Designing a minibinder against an Azonexaceae nucleotidyltransferase family protein

A proline, set in a loop between leucines and a tryptophan, was the landmark of the binding site on this nucleotidyltransferase family protein from Azonexaceae. The binder was a 65-residue helical miniprotein. Binding was never measured: every structure and outcome below came from a predictive model.

Target sequence: MKAPSERVAYGLPLSDLKRILAVLAQEPAIRRVILFGSRAKWNFRNGSDIDLCLEAPALDPGKVSRLASDLDDLLLPWKIDLILRHEIQHPGLVDHIQRVGIPLVIGMAAAQ

Starting binder: SEEEVKDRARKAKRELIEIAEAGDRELFLKKFKIFLSELIKTGNTKVTRKFRRYIESAYAEYFPQ

Predicted complex (target, then binder):
């Protein structure tokens, strides 16, 4: 049913994106997950990291470390960098995310 | 180091994904065996186990029977 291009999103196998979102979906304090950086701009190289911004103002900072560890344990082909939206202090980074950030549908993993 | 072993596993996964996307089942299996053997030699059983599980899942996805 699915064409080959439908197996890939933002340069990633769709199954890997779903695994990432399934891990993040276990934390209800996360309201949105926003892809940014080179993959959001379609200016990424083979091996480019996956940059994710979490909108999660109620999330305990210690839990961010746990989420990062859980994502690393997937041992996906690419590294995943997490940042918290409310902890970003650089206006340039905020502007970048606002201009090119792509909200990811957390329920994607559950919608199988 | 452990990070170096993880990076090797990541690179091997990326190469195998490219082969799978090209539809070459035989090359995929050949390279999988080579990369798996190389990872086993590192002695890092956790990384090696996760590598094998990831690739087996990818194989089933890209080459369904």
């Amino acid at each position: 049913m699915k064409a080959p291009s439908e197996r890939v999103a933002y340069g990633l196998p769709l199954s890997d994106l779903k695994r990432i979102l399934a891990v993040l979906a276990q934390e209800p304090a996360i309201r949105r997950v926003i892809l940014f950086g080179s993959r959001a701009k379609w200016n990424f190289r083979n091996g480019s990291d996956i940059d994710l911004c979490l909108e999660a103002p109620a999330l305990d900072p210690g839990k961010v470390s746990r989420l990062a560890s859980d994502l690393d344990d997937l041992l996906l082909p690419w590294k995943i960098d997490l940042i918290l939206r409310h902890e970003i202090q650089h206006p340039g980074l905020v502007d970048h995310i606002q201009r090119v950030g792509i909200p990811l549908v957390i329920g994607m993993a559950a919608a199988q | 180091s452990e990070e170096e072993v993880k990076d090797r596993a990541r690179k091997a996964k990326r190469e195998l994904i490219e082969i799978a996307e090209a539809g070459d089942r035989e090359l995929f299996l050949k390279k999988f065996k080579i990369f798996l053997s190389e990872l086993i030699k590192t002695g890092n059983t956790k990384v090696t186990r996760k590598f094998r599980r990831y690739i087996e899942s990818a194989y089933a996805e890209y080459f369904p029977q």

Binder helices 1 and 3 faced the site, which comprised the target loop from L75 to K79, the helical aspartates D72 and D73 just before it, and neighbors including R7, P13, S15, D16, N46 and G47. All substitutions were in the binder. Each design was built on and compared with the template, meaning the best design up to that point.

Design 1. R10E/E18T was inferior by the score. In helix 1, binder R10 had formed a salt bridge with target D72 and rested against P77 and K79, while binder E18 had hydrogen-bonded to target N46. The variant could not be placed reliably. A glutamate facing D72 would swap attraction for repulsion, although E18T may also have contributed.

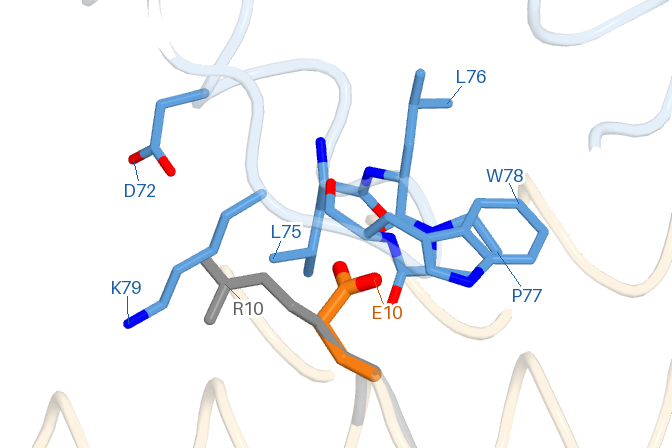
R10E overlaid on the template's pose near target D72, P77 and K79, with the old side chain gray, the new one orange and target residues blue. Each close-up shows one of several predicted models, with close polar atoms joined by dashes; some don't hold up in repeat predictions, and the text doesn't count them.

Design 2. With D7Y/R10E, computed binding went down. Binder D7, in helix 1, had only grazed target K79, and the new binding mode was uncertain. Charge reversal at position 10 was again a suspect, even though it removed a positive charge from beside K79.

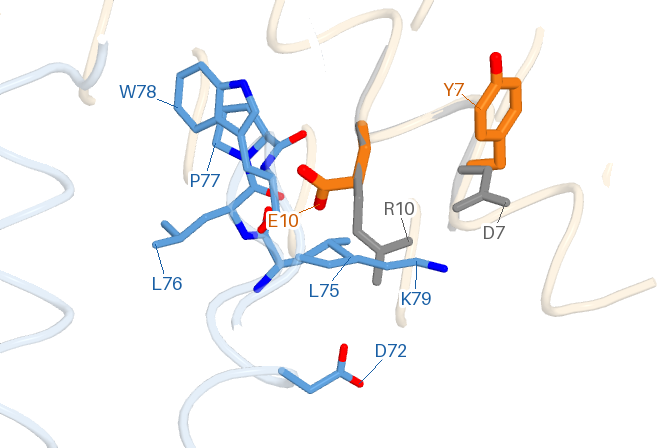
D7Y/R10E overlaid on the template's pose near target D72, P77 and K79.

Design 3. R10Y/R14V was predicted to weaken binding. Binder R14, one turn along from R10, had lain against target G47, P77 and W78 and hydrogen-bonded to the P77 backbone. No dependable pose emerged, but valine's side chain cannot donate that bond, nor can tyrosine replace a salt bridge.

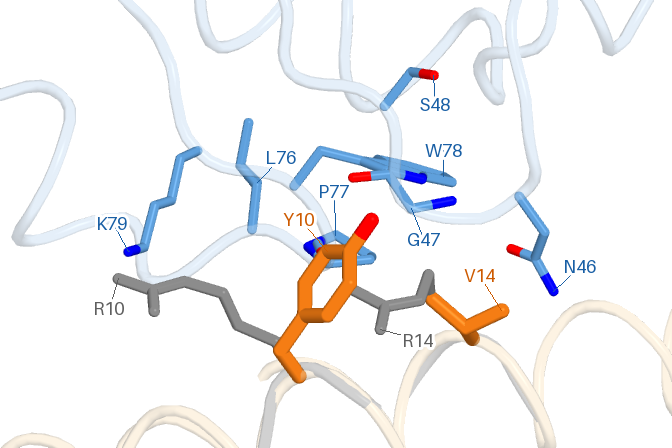
R10Y/R14V overlaid on the template's pose near target G47, P77, W78 and K79.

Design 4. The helix 1 pair K6L/E21A was computed to be unfavorable. Binder K6 had paired with target D72 and leaned on L75, whereas binder E21 had merely brushed target V8. The variant's placement was unresolved, and losing the lysine's charge seemed the likelier cause.

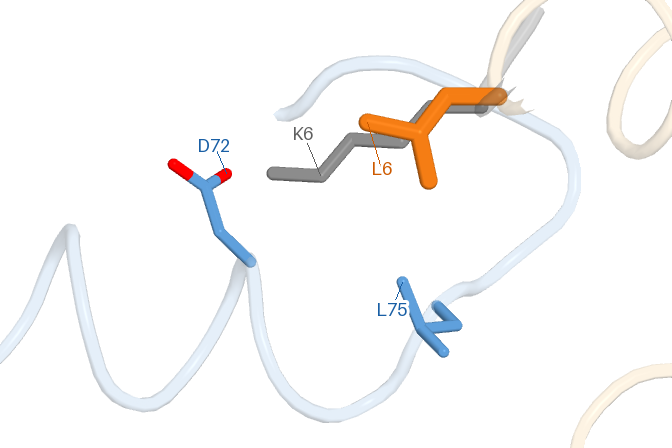
K6L beside target D72 and L75.

Design 5. E18L/K50R left the score essentially unchanged. Binder K50, in helix 3, had hydrogen-bonded to the backbone of target D73 and touched L75. Arginine might do likewise, while leucine cannot keep the bond to target N46, but the pose was too uncertain to check.

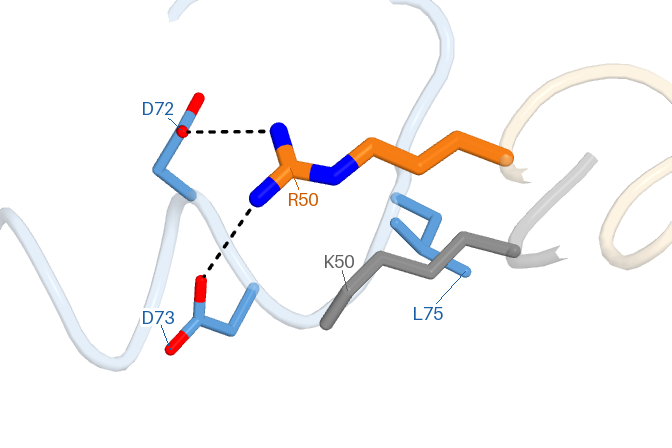
K50R beside target D72, D73 and L75.

Design 6. E18Q/E38Q was superior by the score and became the template. Binder Q18 now only skimmed target N46, and position 38, in helix 2, had no lasting target contact before or after. The contacts did not explain the gain. Shedding two negative charges may have suited a site with several aspartates.

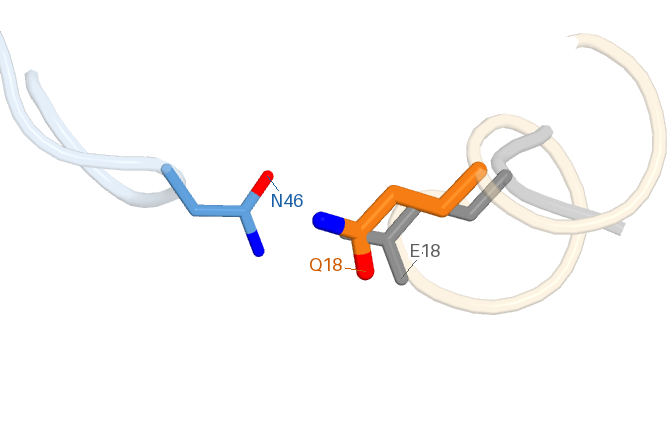
E18Q beside target N46.

Design 7. K13M was predicted to strengthen binding greatly, and it was carried forward. In helix 1, binder K13 had hydrogen-bonded to the backbone of target L75 and touched P77. Methionine gave up the bond and nestled against both residues. A flexible, nonpolar chain probably covered this hydrophobic patch without the cost of stripping water from a charge.

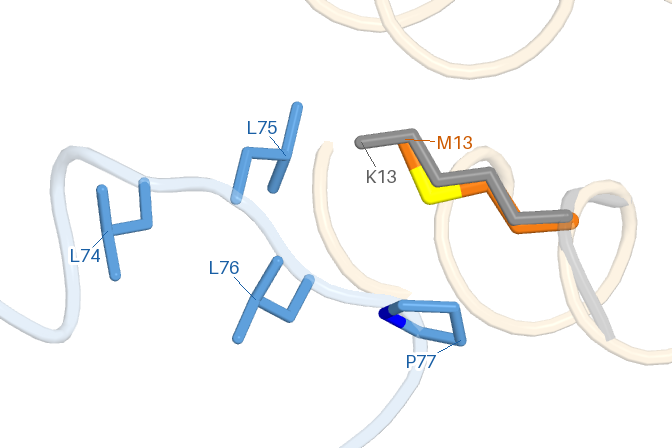
K13M beside target L75, L76 and P77.

Design 8. For S37N, computed binding stayed about level, and the template was kept. Neither side chain at this helix 2 position engaged the target consistently, which fitted the neutral result.

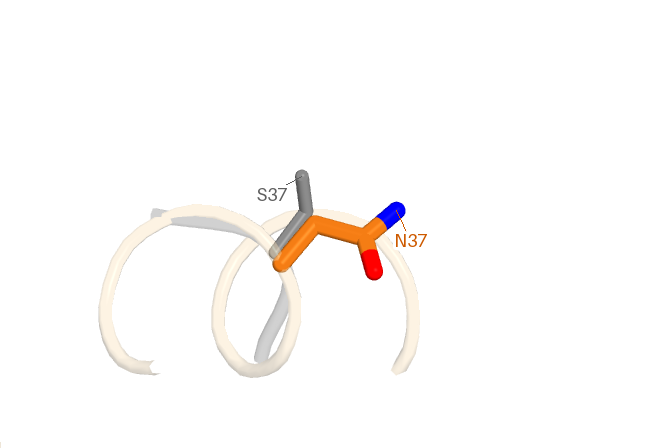
S37N, with no target residue near enough to draw.

Design 9. E3W/R10D was far inferior by the score. In the template, binder E3 of helix 1 had formed a salt bridge with target K79, and binder R10 had bridged to target D72 while touching L75, P77 and K79. The variant had no trustworthy pose. It removed both ion pairs and presumably set an acid against D72.

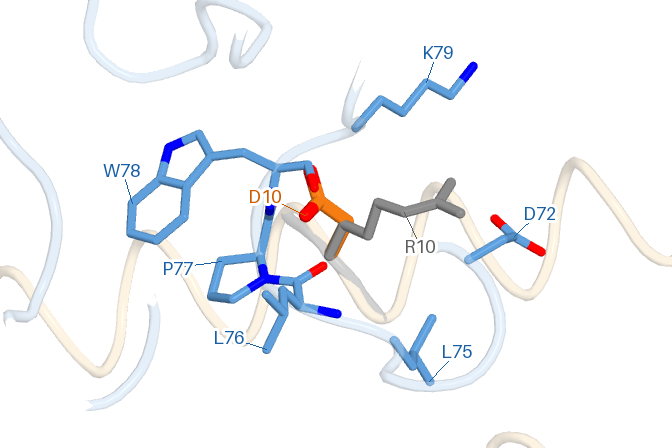
R10D overlaid on the template's pose near target D72, L75, P77 and K79.

Design 10. E26K was expected neither to help nor to hurt, and it was not adopted. This helix 2 position lacked persistent target contacts with either charge, so making the binder more positive was apparently not enough in itself.

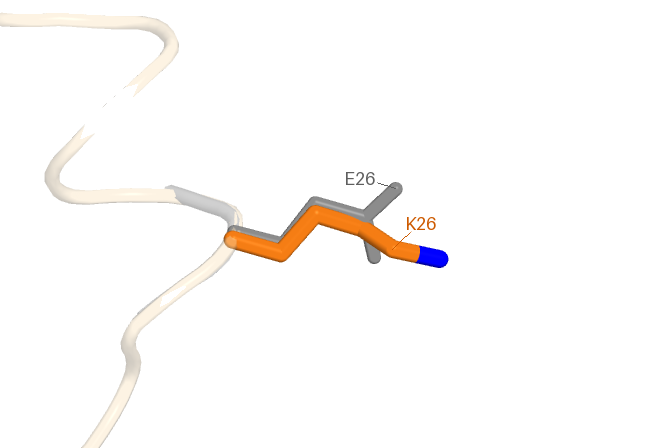
E26K, with no target residue in range.

Design 11. Computed binding went down sharply with M13N. Binder M13 had covered target L75 and P77, and the asparagine variant could not be docked with confidence. A short, polar amide would cover that patch poorly, consistent with the inference from design 7 that nonpolar reach mattered here.

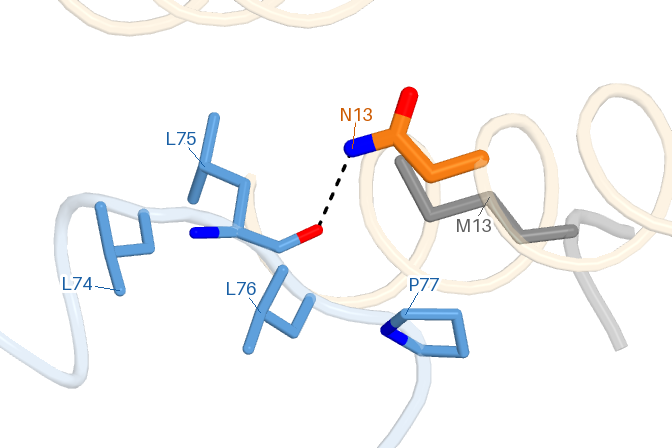
M13N beside target L75, L76 and P77.

Design 12. I17M/F51V was expected to hurt. Position 17, in helix 1, grazed target P13 with either residue. In helix 3, binder V51 packed against target L75, which F51 had scarcely reached. However, binder R10 lost touch with L75, and binder E3 traded its salt bridge with target K79 for a position near the like-charged D72. These shifts may have outweighed the new contacts, which included binder Q18 against target N46.

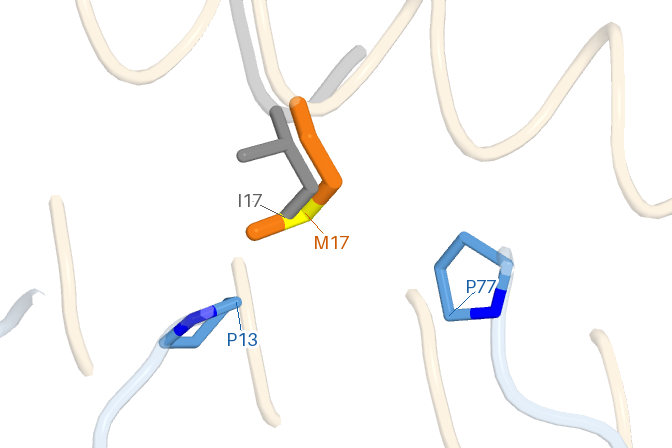
I17M beside target P13 and P77.

Design 13. K6I/R10M was computed to be strongly unfavorable. Both original side chains had formed salt bridges with target D72 and touched L75. No reliable pose remained. The nonpolar replacements might still pack on the leucine, but neither could balance the aspartate's charge.

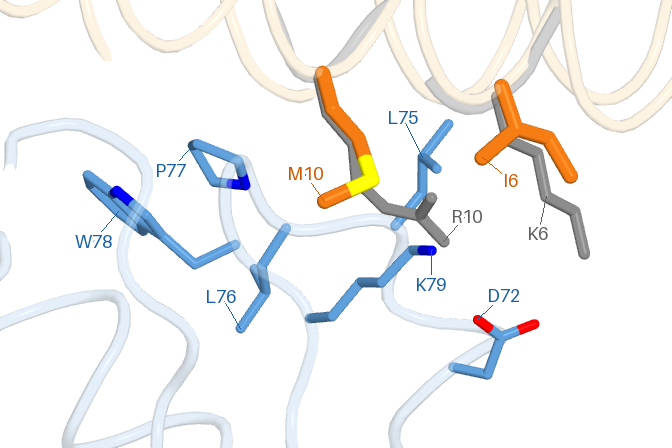
K6I/R10M overlaid on the template's pose near target D72, L75 and P77.

Design 14. A60P scored about the same as the template, which was retained. In helix 3, binder P60 just reached target A3, where alanine had made no regular contact. Binder E61 lost its hydrogen bond to target S15 and binder Y62 its contact with target R7, while binder I17 gained packing on target W78. Proline often disturbs helices, but this close to the chain's end the changes may have balanced out.

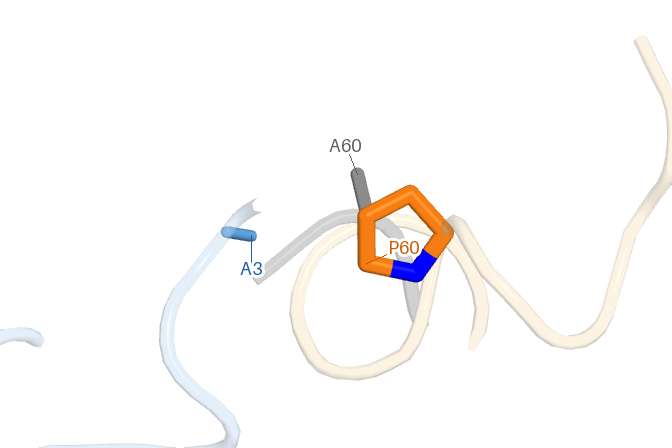
A60P beside target A3.

Design 15. R14Y alone was predicted to weaken binding severely. Binder R14 had stretched along target N46, G47, P77 and W78 while hydrogen-bonding to the P77 backbone. The variant's pose was uncertain. A rigid ring, like the short valine in design 3, probably could not reproduce arginine's combination of reach and hydrogen bonding.

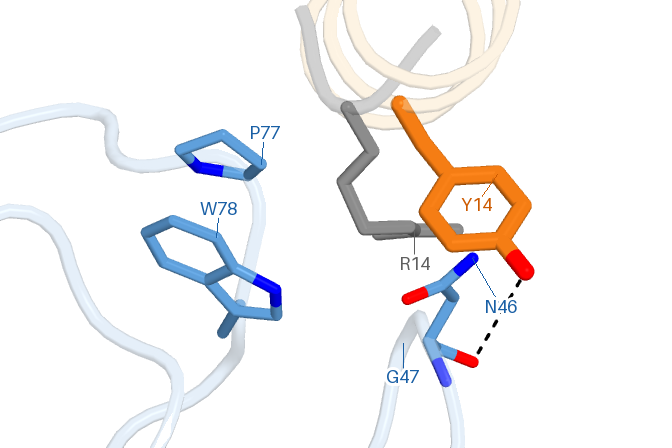
R14Y beside target N46, G47, P77 and W78.

Design 16. K33S/A58L was expected to help, and it became the template. Neither position 33 in helix 2 nor position 58 in helix 3 held a steady target contact, before or after. Elsewhere, binder I17 settled against target P13 and W78, the backbone of binder E61 bonded to target R7, and binder R14 left target N46. The benefit was presumably indirect, perhaps through helix packing, and could not be assigned to either substitution.

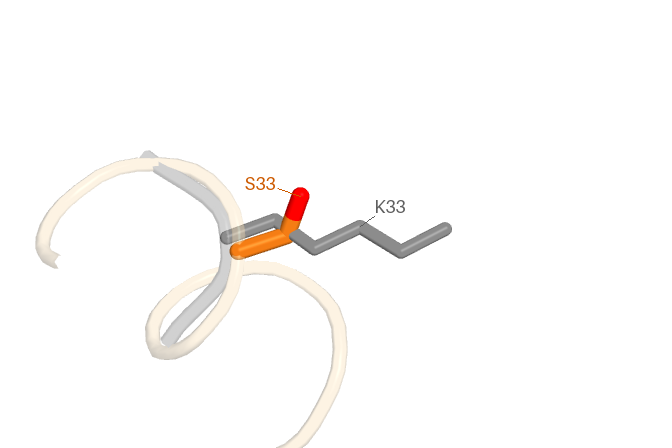
K33S, with no target residue close enough to show.

Design 17. With R10H/Y62F, computed binding went down steeply. Binder R10 had held its salt bridge to target D72, and binder Y62 of helix 3 had rested on target R7. The variant was not placed confidently. Phenylalanine keeps the aromatic ring, so the shorter, mostly uncharged histidine was the more plausible cause, though it was not tested alone.

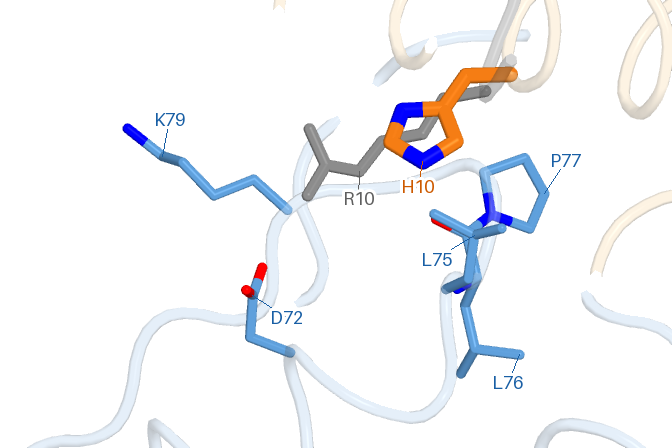
R10H beside target D72, L75, P77 and K79.

The best overall was design 16, carrying K13M/E18Q/K33S/E38Q/A58L. It was far superior to the starting binder by the score, and its interface was predicted with confidence.

Final binder: SEEEVKDRARKAMRELIQIAEAGDRELFLKKFSIFLSQLIKTGNTKVTRKFRRYIESLYAEYFPQ

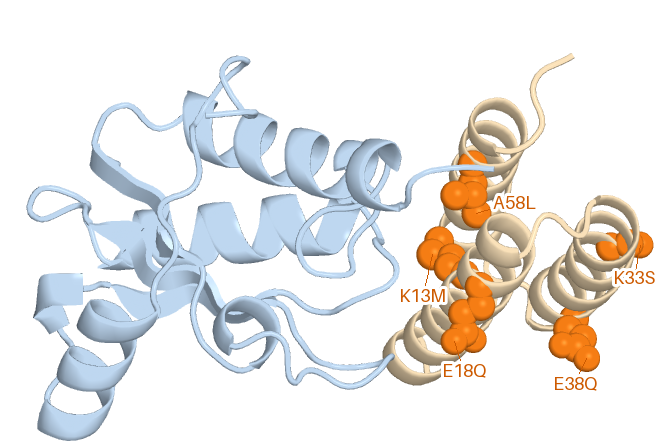
The final complex, with the target pale blue, the binder pale orange and side chains that differ from the start as orange spheres.

The predictions favored a binder that covered target L75 and P77 with nonpolar surface and met the surrounding polar groups with long side chains. The clearest preferences, each tested singly, were methionine at binder position 13 and arginine at 14, which bonded to the target's P77 backbone. Positive residues at binder positions 6 and 10 paired with target D72. Every design lacking R10 fared worse, although each also carried a second substitution.

In the final model, binder D7 paired with target K79, and binder I17 packed on target P13, P77 and W78. From helix 3, binder K50 bonded to the target's D73 backbone, Y54 to target D16 and E61 to target R7 and S15, while binder Y62 rested on R7. These supporting contacts were not tested individually.

The predictions argued against acidic or neutral replacements for the binder residues facing target D72, a short polar residue at binder position 13, and tyrosine, or probably valine, at position 14.